Engineer: The target is a NifU C-terminal domain-containing protein of the NIF system for FeS cluster assembly: MEQKIKEALEQIRPILQRDGGDIEFVDLTDDTVHVRLQGHCAGCPGARMTIKGVVERVIQESCGETFTVEAVD

The starting design is a 90-residue minibinder: SELELDLPDEGLRIRYDEDEGTAYVEVDGEEHELSEEESDFMRDILRKIRNREPLSSENIRELTRILRKEPGLRKRMVKILIAIYRKMFQ

This is the structural model for those sequences.
């Protein structure tokens, strides 16, 4: 399961990297995926909220509807 | 007076006619009218995208629900969501 989550995140990373950001898998606890946003997208609260929602939907589409995503510092 | 999201690489164009209060989804050149409730939601989403306002998880979930009704979009959903993010935040 963790591997499928990492694979889903790889679909998103190139787009963030183009804009000087990145996303890092931290851990999976129960149904909550913890990620860390890096660089440019980490410094903008609006971007953080939107990318969190996008990442969450991508993981739900790929891995299961019960997953949620939380960004950590 | 029209709000629009054009994602030609994904074969998707969404527009909202402010005079009619109706949103339309065009998939691979074929346009479909949304219901009144779906049109009101889409108006709000298109305004947020134009204004570069954040989309909540609830916004994205409901947008996905509406777009998944189109058979051709279901397999493109991840790419569509990423393209929307790109439009909003460069």
């Amino acid at each position: 399961m963790e591997q499928k989550i990492k694979e889903a995140l790889e679909q998103i990373r190139p787009i963030l990297q183009r804009d000087g950001g990145d996303i890092e898998f931290v851990d999976l606890t129960d149904d909550t995926v913890h990620v860390r946003l890096q660089g440019h997208c980490a410094g903008c609260p609006g971007a953080r909220m939107t990318i969190k929602g996008v990442v969450e939907r991508v993981i739900q589409e790929s891995c299961g509807e019960t997953f949620t995503v939380e960004a950590v510092d | 007076s029209e709000l629009e999201l054009d994602l030609p690489d994904e074969g998707l164009r969404i527009r909202y006619d402010e005079d009619e209060g109706t949103a339309y989804v065009e998939v691979d050149g074929e346009e479909h009218e949304l219901s009144e409730e779906e049109s009101d939601f889409m108006r709000d989403i298109l305004r947020k995208i134009r204004n570069r306002e954040p989309l909540s998880s609830e916004n994205i979930r409901e947008l996905t629900r509406i777009l998944r009704k189109e058979p051709g979009l279901r397999k493109r959903m991840v790419k569509i969501l990423i393209a929307i993010y790109r439009k909003m935040f460069q």

How does it sit on the target?

Analyst: Every structure and effect on binding here comes from a prediction model, so each is a plausible guess and none is a measurement. The binder presents a loop and two helices. In the loop, Pro54 rests against target Gly46 and Met49, and the Leu55 backbone hydrogen-bonds to target Thr50.

On the binder's second helix, Ser57 hydrogen-bonds to target Glu56, Ile60 covers target Gly53, Val54 and Arg57, Thr64 meets that same arginine, and Arg68 forms a salt bridge with target Glu61. On its third helix, Val78, Leu81 and Ile82 touch target Val58, Arg57 and Ile15, respectively. Binder Tyr85 lies against target Leu16 and Ile51, binder Arg86 against target Ile15 near Arg18, and binder Phe89 against target Gly46, Ala47 and Thr50.

Engineer: Does changing Pro54 to Gly in the binder make it better?

Analyst: Yes, it is predicted to bind better, and it becomes the baseline, the design that new edits build on. Glycine only grazes target Gly46, Met49 and Thr50. Binder Tyr85 gains target Ala47, while binder Ile60 loses target Arg57. Removing the rigid proline ring may let the loop settle more comfortably.

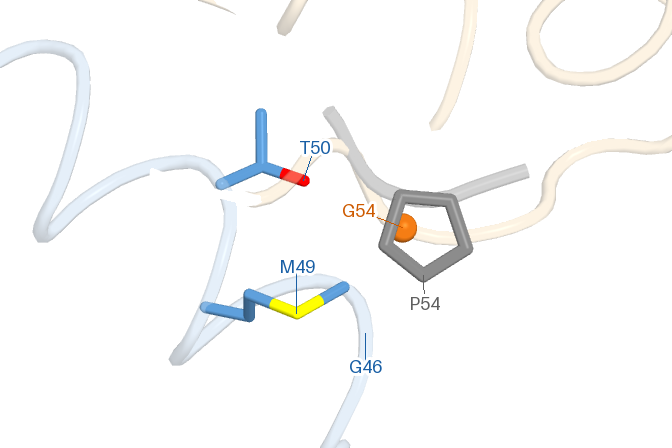
Binder Pro54 to Gly beside target Gly46, Met49 and Thr50, with the old side chain gray, the new residue orange and target residues blue. The close-ups each come from a single predicted structure, whose polar contacts are dashed; the text goes by what most predictions agree on, which may be fewer bonds.

Engineer: If the baseline acquires Leu55 to Ser, which way does binding move?

Analyst: Sharply downward, in the prediction. The variant has no reliable placement on the target. Leucine's hydrogen bond to target Thr50 uses the backbone, which serine also has, so that contact doesn't explain the drop. The hydrophobic side chain may help hold the loop in shape.

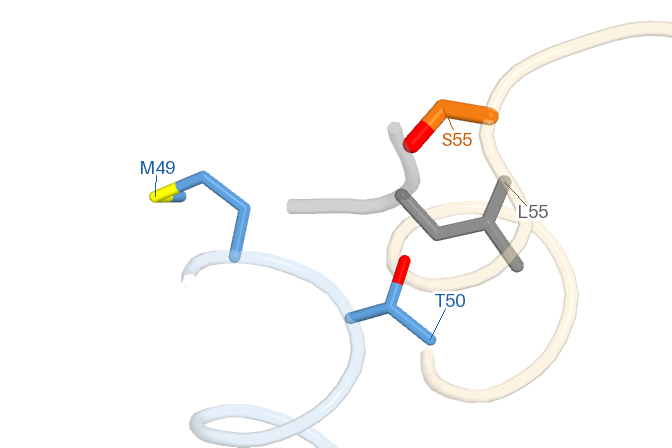
Binder Leu55 to Ser, with target Met49 and Thr50.

Engineer: What is the expected outcome of binder Gly54 to Arg, Met77 to Asn and Leu81 to Val together?

Analyst: Probably much weaker binding, with no dependable modelled pose. Arginine might crowd the loop near target Gly46, Met49 and Thr50, and valine shortens a side chain that touches target Val54 and Arg57. Binder Met77 has no stable target contact in the baseline, but the blame can't be assigned to any one edit.

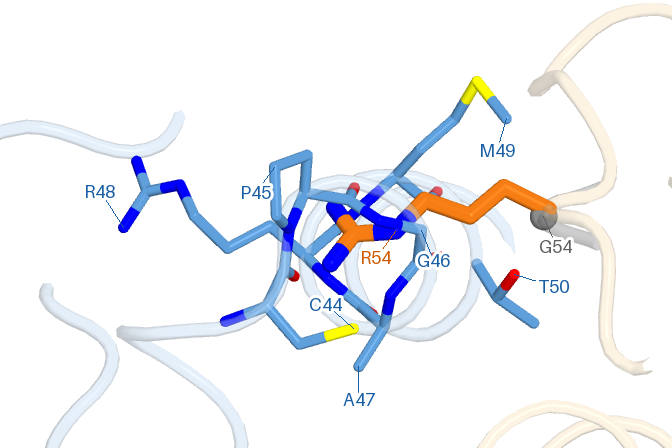
Binder Gly54 to Arg, laid onto the earlier design's pose, with target Cys44 through Thr50.

Engineer: Is binder Arg74 to Lys a gain or a loss?

Analyst: Neither, as modelled. Both side chains are positive, and neither keeps hold of the target from this spot on the third helix. Binder Gln90 picks up a contact with target Asp19, to no evident benefit, and the edit isn't kept.

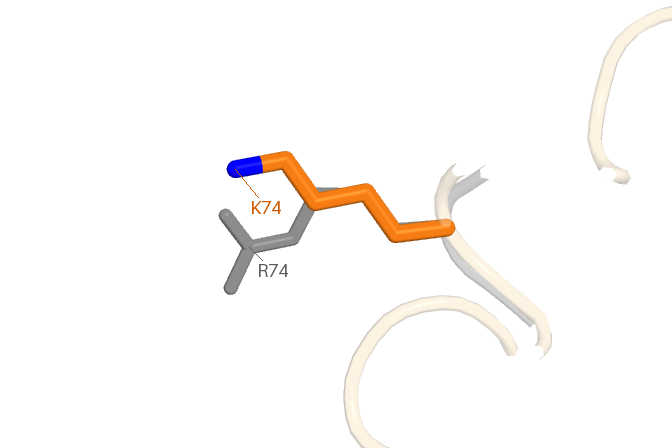
Binder Arg74 to Lys, with no target residue close enough to draw.

Engineer: How does binder Leu55 to Pro alter the interaction?

Analyst: The predicted interaction is diminished. The backbone hydrogen bond to target Thr50 survives, but binder Tyr85 loses target Ala47, and binder Phe89 loses target Gly46 and Thr50. This suggests that the leucine helps position the neighbouring interface, including the end of the third helix.

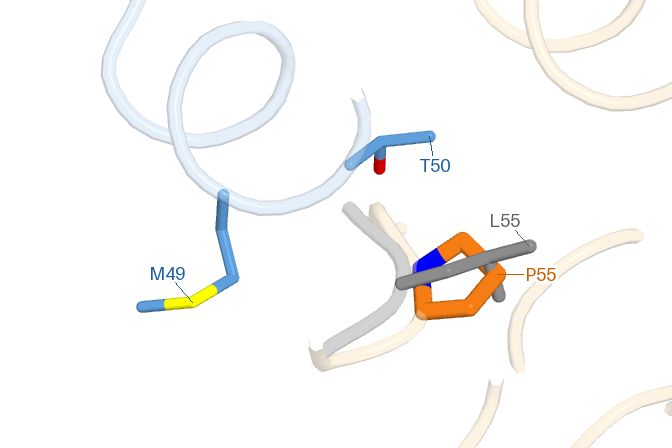
Binder Leu55 to Pro, with target Met49 and Thr50.

Engineer: Is a binder with Gln90 to Asn better than the baseline?

Analyst: No, they are predicted to be on par, so glutamine stays. Asparagine touches and hydrogen-bonds to target Asp19, where glutamine has no lasting contact. A hydrogen bond at a chain end may gain little, since water competes for both partners.

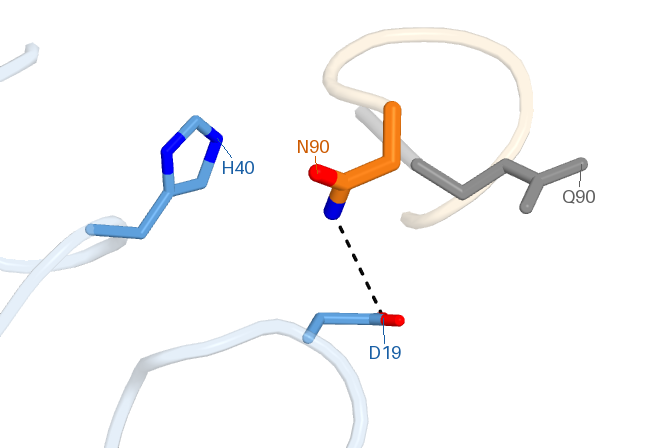
Binder Gln90 to Asn, with target Asp19 and His40.

Engineer: Suppose the baseline takes on Ile60 to Phe. Where does binding go?

Analyst: Upward, according to the prediction, and this becomes the baseline. Isoleucine covers target Thr50, Gly53 and Val54, and phenylalanine also reaches target Arg57. A glycine leaves an open patch on a helix, which plausibly suits a broad, flat ring. Binder Thr64 gains a hydrogen bond to target Arg57, and binder Met77 meets target Glu61. Binder Leu81 shifts from target Val54 to Val58, while binder Tyr85 gives up target Ala47 and Thr50.

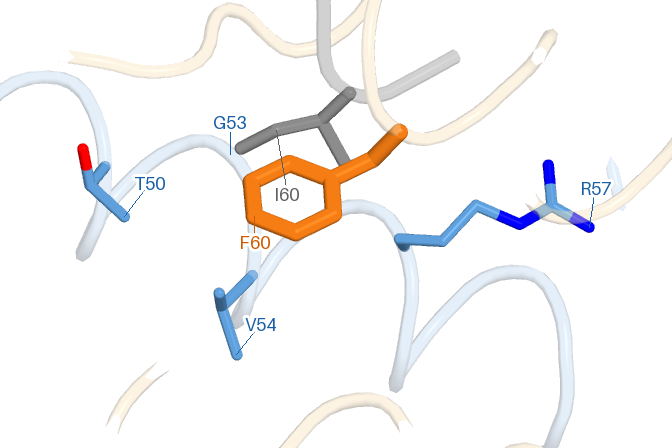
Binder Ile60 to Phe, with target Thr50, Gly53, Val54 and Arg57.

Engineer: What should we expect from binder Glu2 to Thr, Gly54 to Pro and Phe60 to Leu?

Analyst: Greatly diminished binding is expected. Leucine keeps target Gly53 and Val54 but misses Thr50 and Arg57, proline returns to target Gly46 and Met49, and binder Tyr85 loses a hydrogen bond to target Asp19. Binder position 2 stays out of the interface. Removing both earlier improvements is the likely cause, though their shares are unknown.

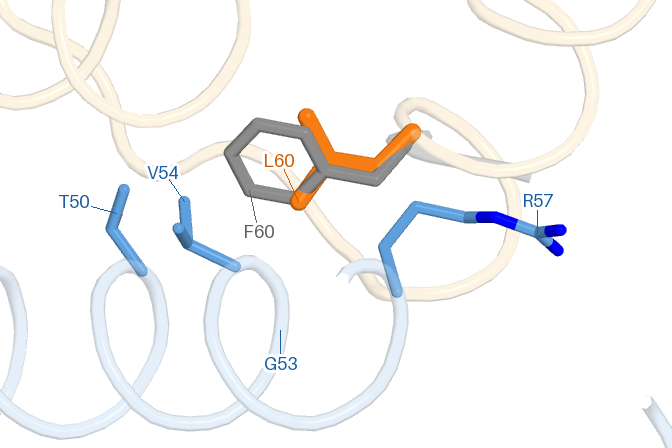
Binder Phe60 to Leu, with target Thr50, Gly53, Val54 and Arg57.

Engineer: Would binder Asp9 to Glu count as a gain or a loss?

Analyst: Neither one is predicted. The edit preserves the charge in a loop that doesn't engage the target with either residue, and the baseline stands.

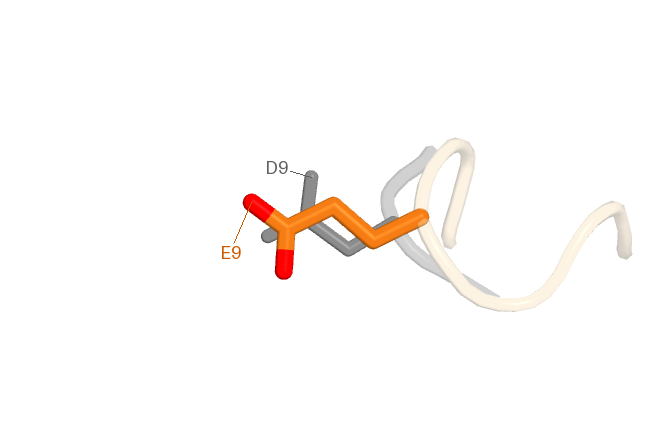
Binder Asp9 to Glu, with no target residue near enough to show.

Engineer: What does binder Arg86 to Gln do to the interaction?

Analyst: It leaves the computed interaction about the same, and isn't adopted. Glutamine still leans on target Ile15 and removes a positive charge near target Arg18. That apparent repulsion seems to cost little.

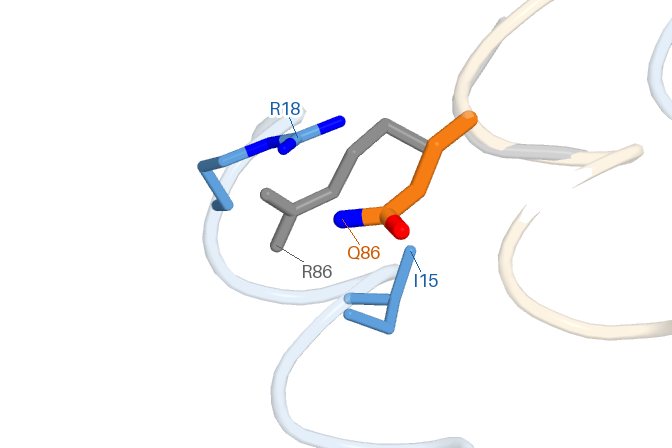
Binder Arg86 to Gln, with target Ile15 and Arg18.

Engineer: Do Leu55 to Tyr, Ser56 to Trp and Thr64 to Tyr together make a better binder?

Analyst: No, a far poorer one is predicted, with no convincing pose. In the baseline these residues meet target Thr50, Met49 and Arg57, respectively. Three bulky rings may not fit so close to that helix, but their effects can't be separated.

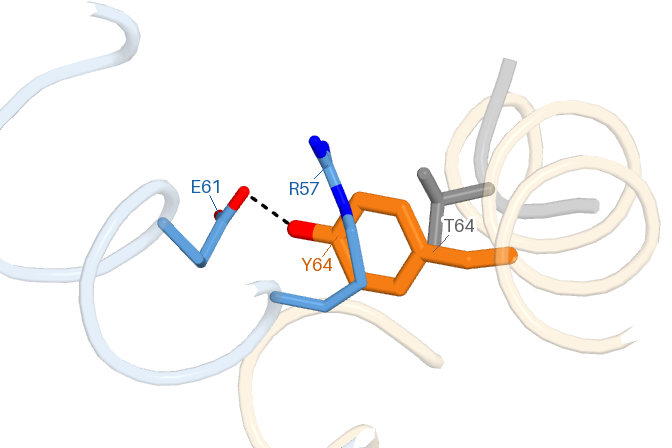
Binder Thr64 to Tyr, with target Arg57 and Glu61.

Engineer: Which direction does binding take if the baseline gets Arg86 to Leu?

Analyst: Downward, as modelled. Leucine retains target Ile15 and removes the charge near target Arg18, just as glutamine does, so the contacts don't explain the difference. The position may prefer a polar side chain.

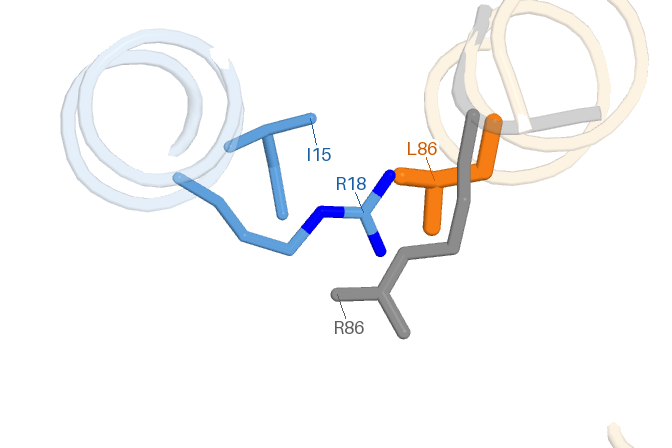
Binder Arg86 to Leu, with target Ile15 and Arg18.

Engineer: What is the expected result of binder Leu81 to Asp?

Analyst: Weaker binding is predicted. Leucine lies against target Arg57 and Val58, whereas aspartate touches only target Val54. Binder Arg68 and Met77 both lose target Glu61, and binder Ile82 loses target Gln11. A charge beside these valines is probably costly, and new contacts from binder Tyr85 and Phe89 don't make up for it.

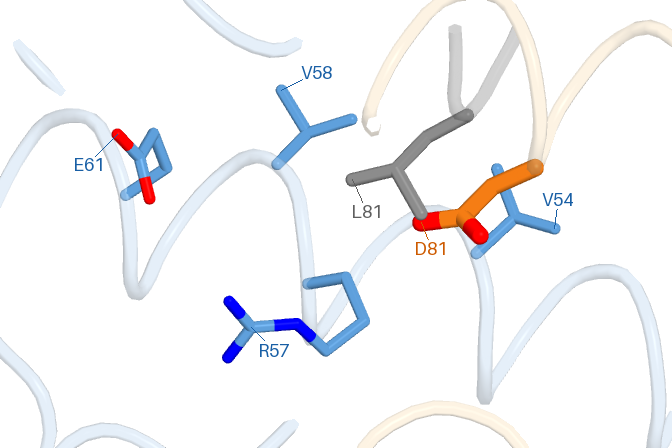
Binder Leu81 to Asp, with target Val54, Arg57, Val58 and Glu61.

Engineer: Does the binder gain or lose from Val78 to Ser?

Analyst: A loss is predicted. Serine still touches target Val58, but a small polar group is presumably a poorer partner for that hydrophobic side chain. Binder Tyr85 also loses its hydrogen bond to target Asp19. Binder Ile82, Tyr85 and Phe89 add contacts with target Ile12, Thr50 and Gly46, respectively, so extra contacts alone don't ensure improvement.

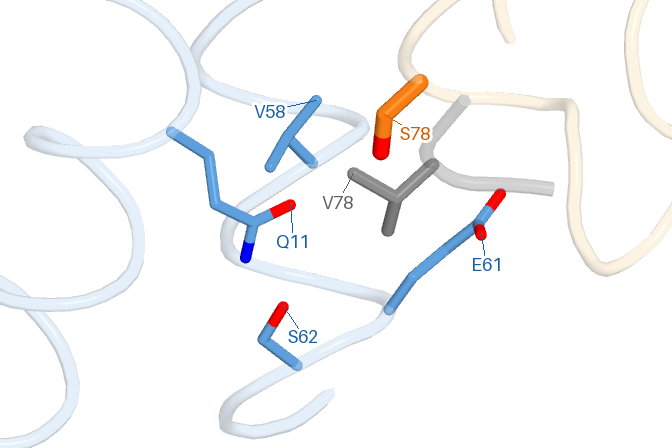
Binder Val78 to Ser, with target Gln11, Val58, Glu61 and Ser62.

Engineer: How do binder Leu55 to Val, Ser56 to Val and Ser57 to Asp affect the interaction?

Analyst: The modelled interaction is greatly diminished. The valines preserve the backbone bond to target Thr50 and the contact with target Met49. Aspartate forms a salt bridge with target Lys52, but puts a negative charge beside target Glu56, where serine offers a hydrogen bond. The hydrogen bonds from binder Thr64 and Tyr85 to target Arg57 and Asp19 also disappear. Repulsion and the loss of binder Leu55 could both contribute.

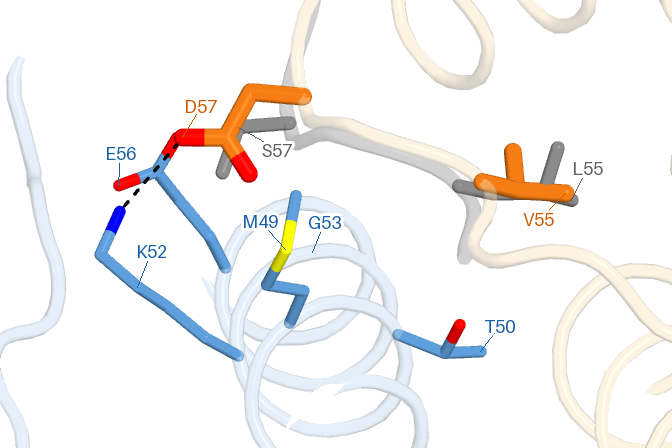
Binder Ser57 to Asp and Leu55 to Val, with target Met49, Thr50, Lys52, Gly53 and Glu56.

Engineer: Is the variant with binder Glu37 to Ser, Ser57 to Asp and Phe60 to Leu better than the baseline?

Analyst: No, it is predicted to be much poorer. Binder position 37, on the first helix, makes no steady contact either way. Aspartate again pairs with target Lys52 while sitting near target Glu56, and leucine reaches only target Gly53. The same hydrogen bonds vanish, and binder Leu81 loses target Val58. The two interface edits are the likelier causes, though neither is isolated.

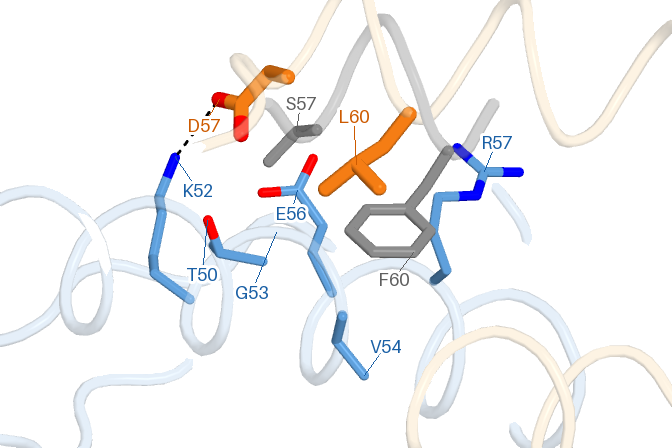
Binder Phe60 to Leu and Ser57 to Asp, with target Thr50, Lys52, Gly53, Val54, Glu56 and Arg57.

Engineer: If the baseline acquires Phe60 to Tyr, how does binding move?

Analyst: Downward, by the prediction. The ring still covers target Gly53, Val54 and Arg57 but leaves target Thr50. Binder Tyr85 picks up that threonine and loses its hydrogen bond to target Asp19. The added hydroxyl may be hard to accommodate without shifting the ring.

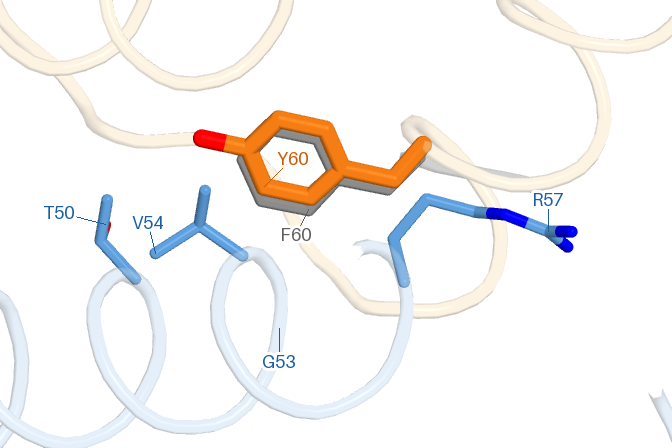
Binder Phe60 to Tyr, with target Thr50, Gly53, Val54 and Arg57.

Engineer: What outcome is expected for binder Met77 to Leu, Leu81 to Phe and Arg86 to Gln?

Analyst: Greatly improved binding is predicted, and all three enter the baseline. Phenylalanine lies on target Val54 and Arg57, where leucine meets target Arg57 and Val58. Binder Leu77 only brushes target Glu61, as binder Gln86 does target Ile15 and Arg18. Binder Val78 gains target Arg57 and Glu61, and binder Ile82 gains target Ile12, although target Arg57 loses its contact with binder Phe60 and its hydrogen bond to binder Thr64.

The new ring may fill this hydrophobic stretch better, and the glutamine edit is neutral alone. Still, no variant separates the other two edits or excludes a joint effect.

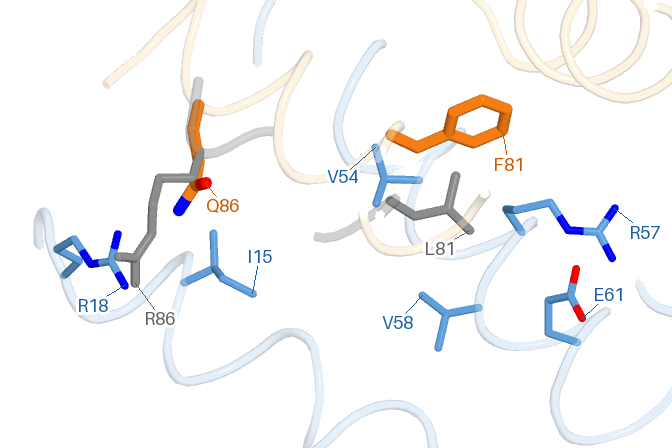
Binder Leu81 to Phe and Arg86 to Gln, with target Ile15, Arg18, Val54, Arg57, Val58 and Glu61.

Engineer: Is binder Phe89 to Ile a gain or a loss?

Analyst: A large predicted loss. Phenylalanine covers target Gly46, Ala47 and Thr50, while isoleucine touches target Asp19 instead. Binder Met88 now meets target Thr50, but binder Ile82 loses target Ile12, and binder Gln90 loses a hydrogen bond to the backbone of target Ile15. A shorter, branched side chain apparently can't replace a flat ring over these small residues.

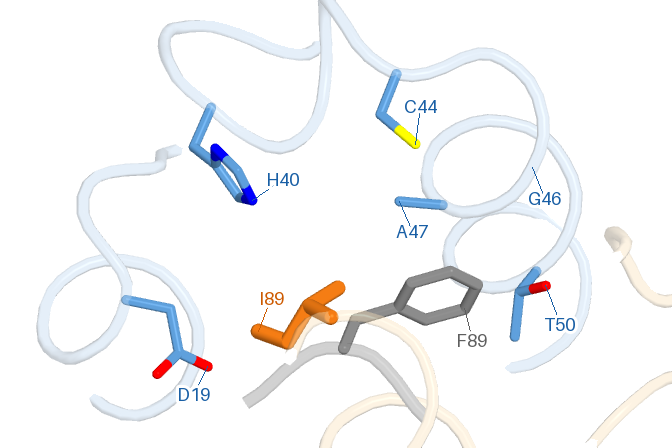
Binder Phe89 to Ile, with target Asp19, His40, Cys44, Gly46, Ala47 and Thr50.

Engineer: Which design comes out best overall?

Analyst: The one carrying Pro54 to Gly, Ile60 to Phe, Met77 to Leu, Leu81 to Phe and Arg86 to Gln. It has a confidently modelled interface and is predicted to bind far better than the start. Its sequence is: SELELDLPDEGLRIRYDEDEGTAYVEVDGEEHELSEEESDFMRDILRKIRNREGLSSENFRELTRILRKEPGLRKRLVKIFIAIYQKMFQ

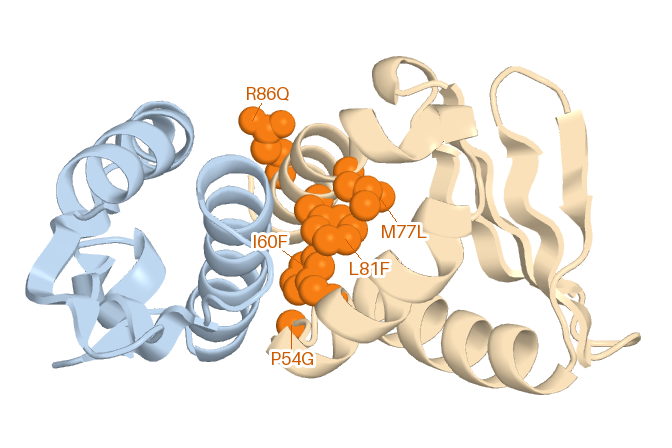
The whole final complex, with the target pale blue, the binder pale orange and side chains that differ from the start as orange spheres.

Engineer: So what does this target want from a binder?

Analyst: The predictions favor hydrophobic cover along the target's helices, especially flat rings over glycines: binder Phe60 at target Gly53, and binder Phe89 at target Gly46 and Ala47. They also favor nonpolar residues at binder positions 78 and 81, valine and phenylalanine in the best design, facing target Val54, Arg57 and Val58. Binder Ile82 and Tyr85 extend that surface to target Ile12, Ile15, Leu16 and Ile51, and binder Arg61 and Arg68 form salt bridges with target Glu56 and Glu65, though no variant tests those four positions.

In the binder's loop, the predictions favor Gly54 and Leu55, and at position 86, arginine or glutamine over leucine. They argue against serine at 78, aspartate at 81, tyrosine at 60 and isoleucine at 89. Bulky loop replacements and a negative charge beside target Glu56 also look unfavorable, though that evidence comes only from combined edits.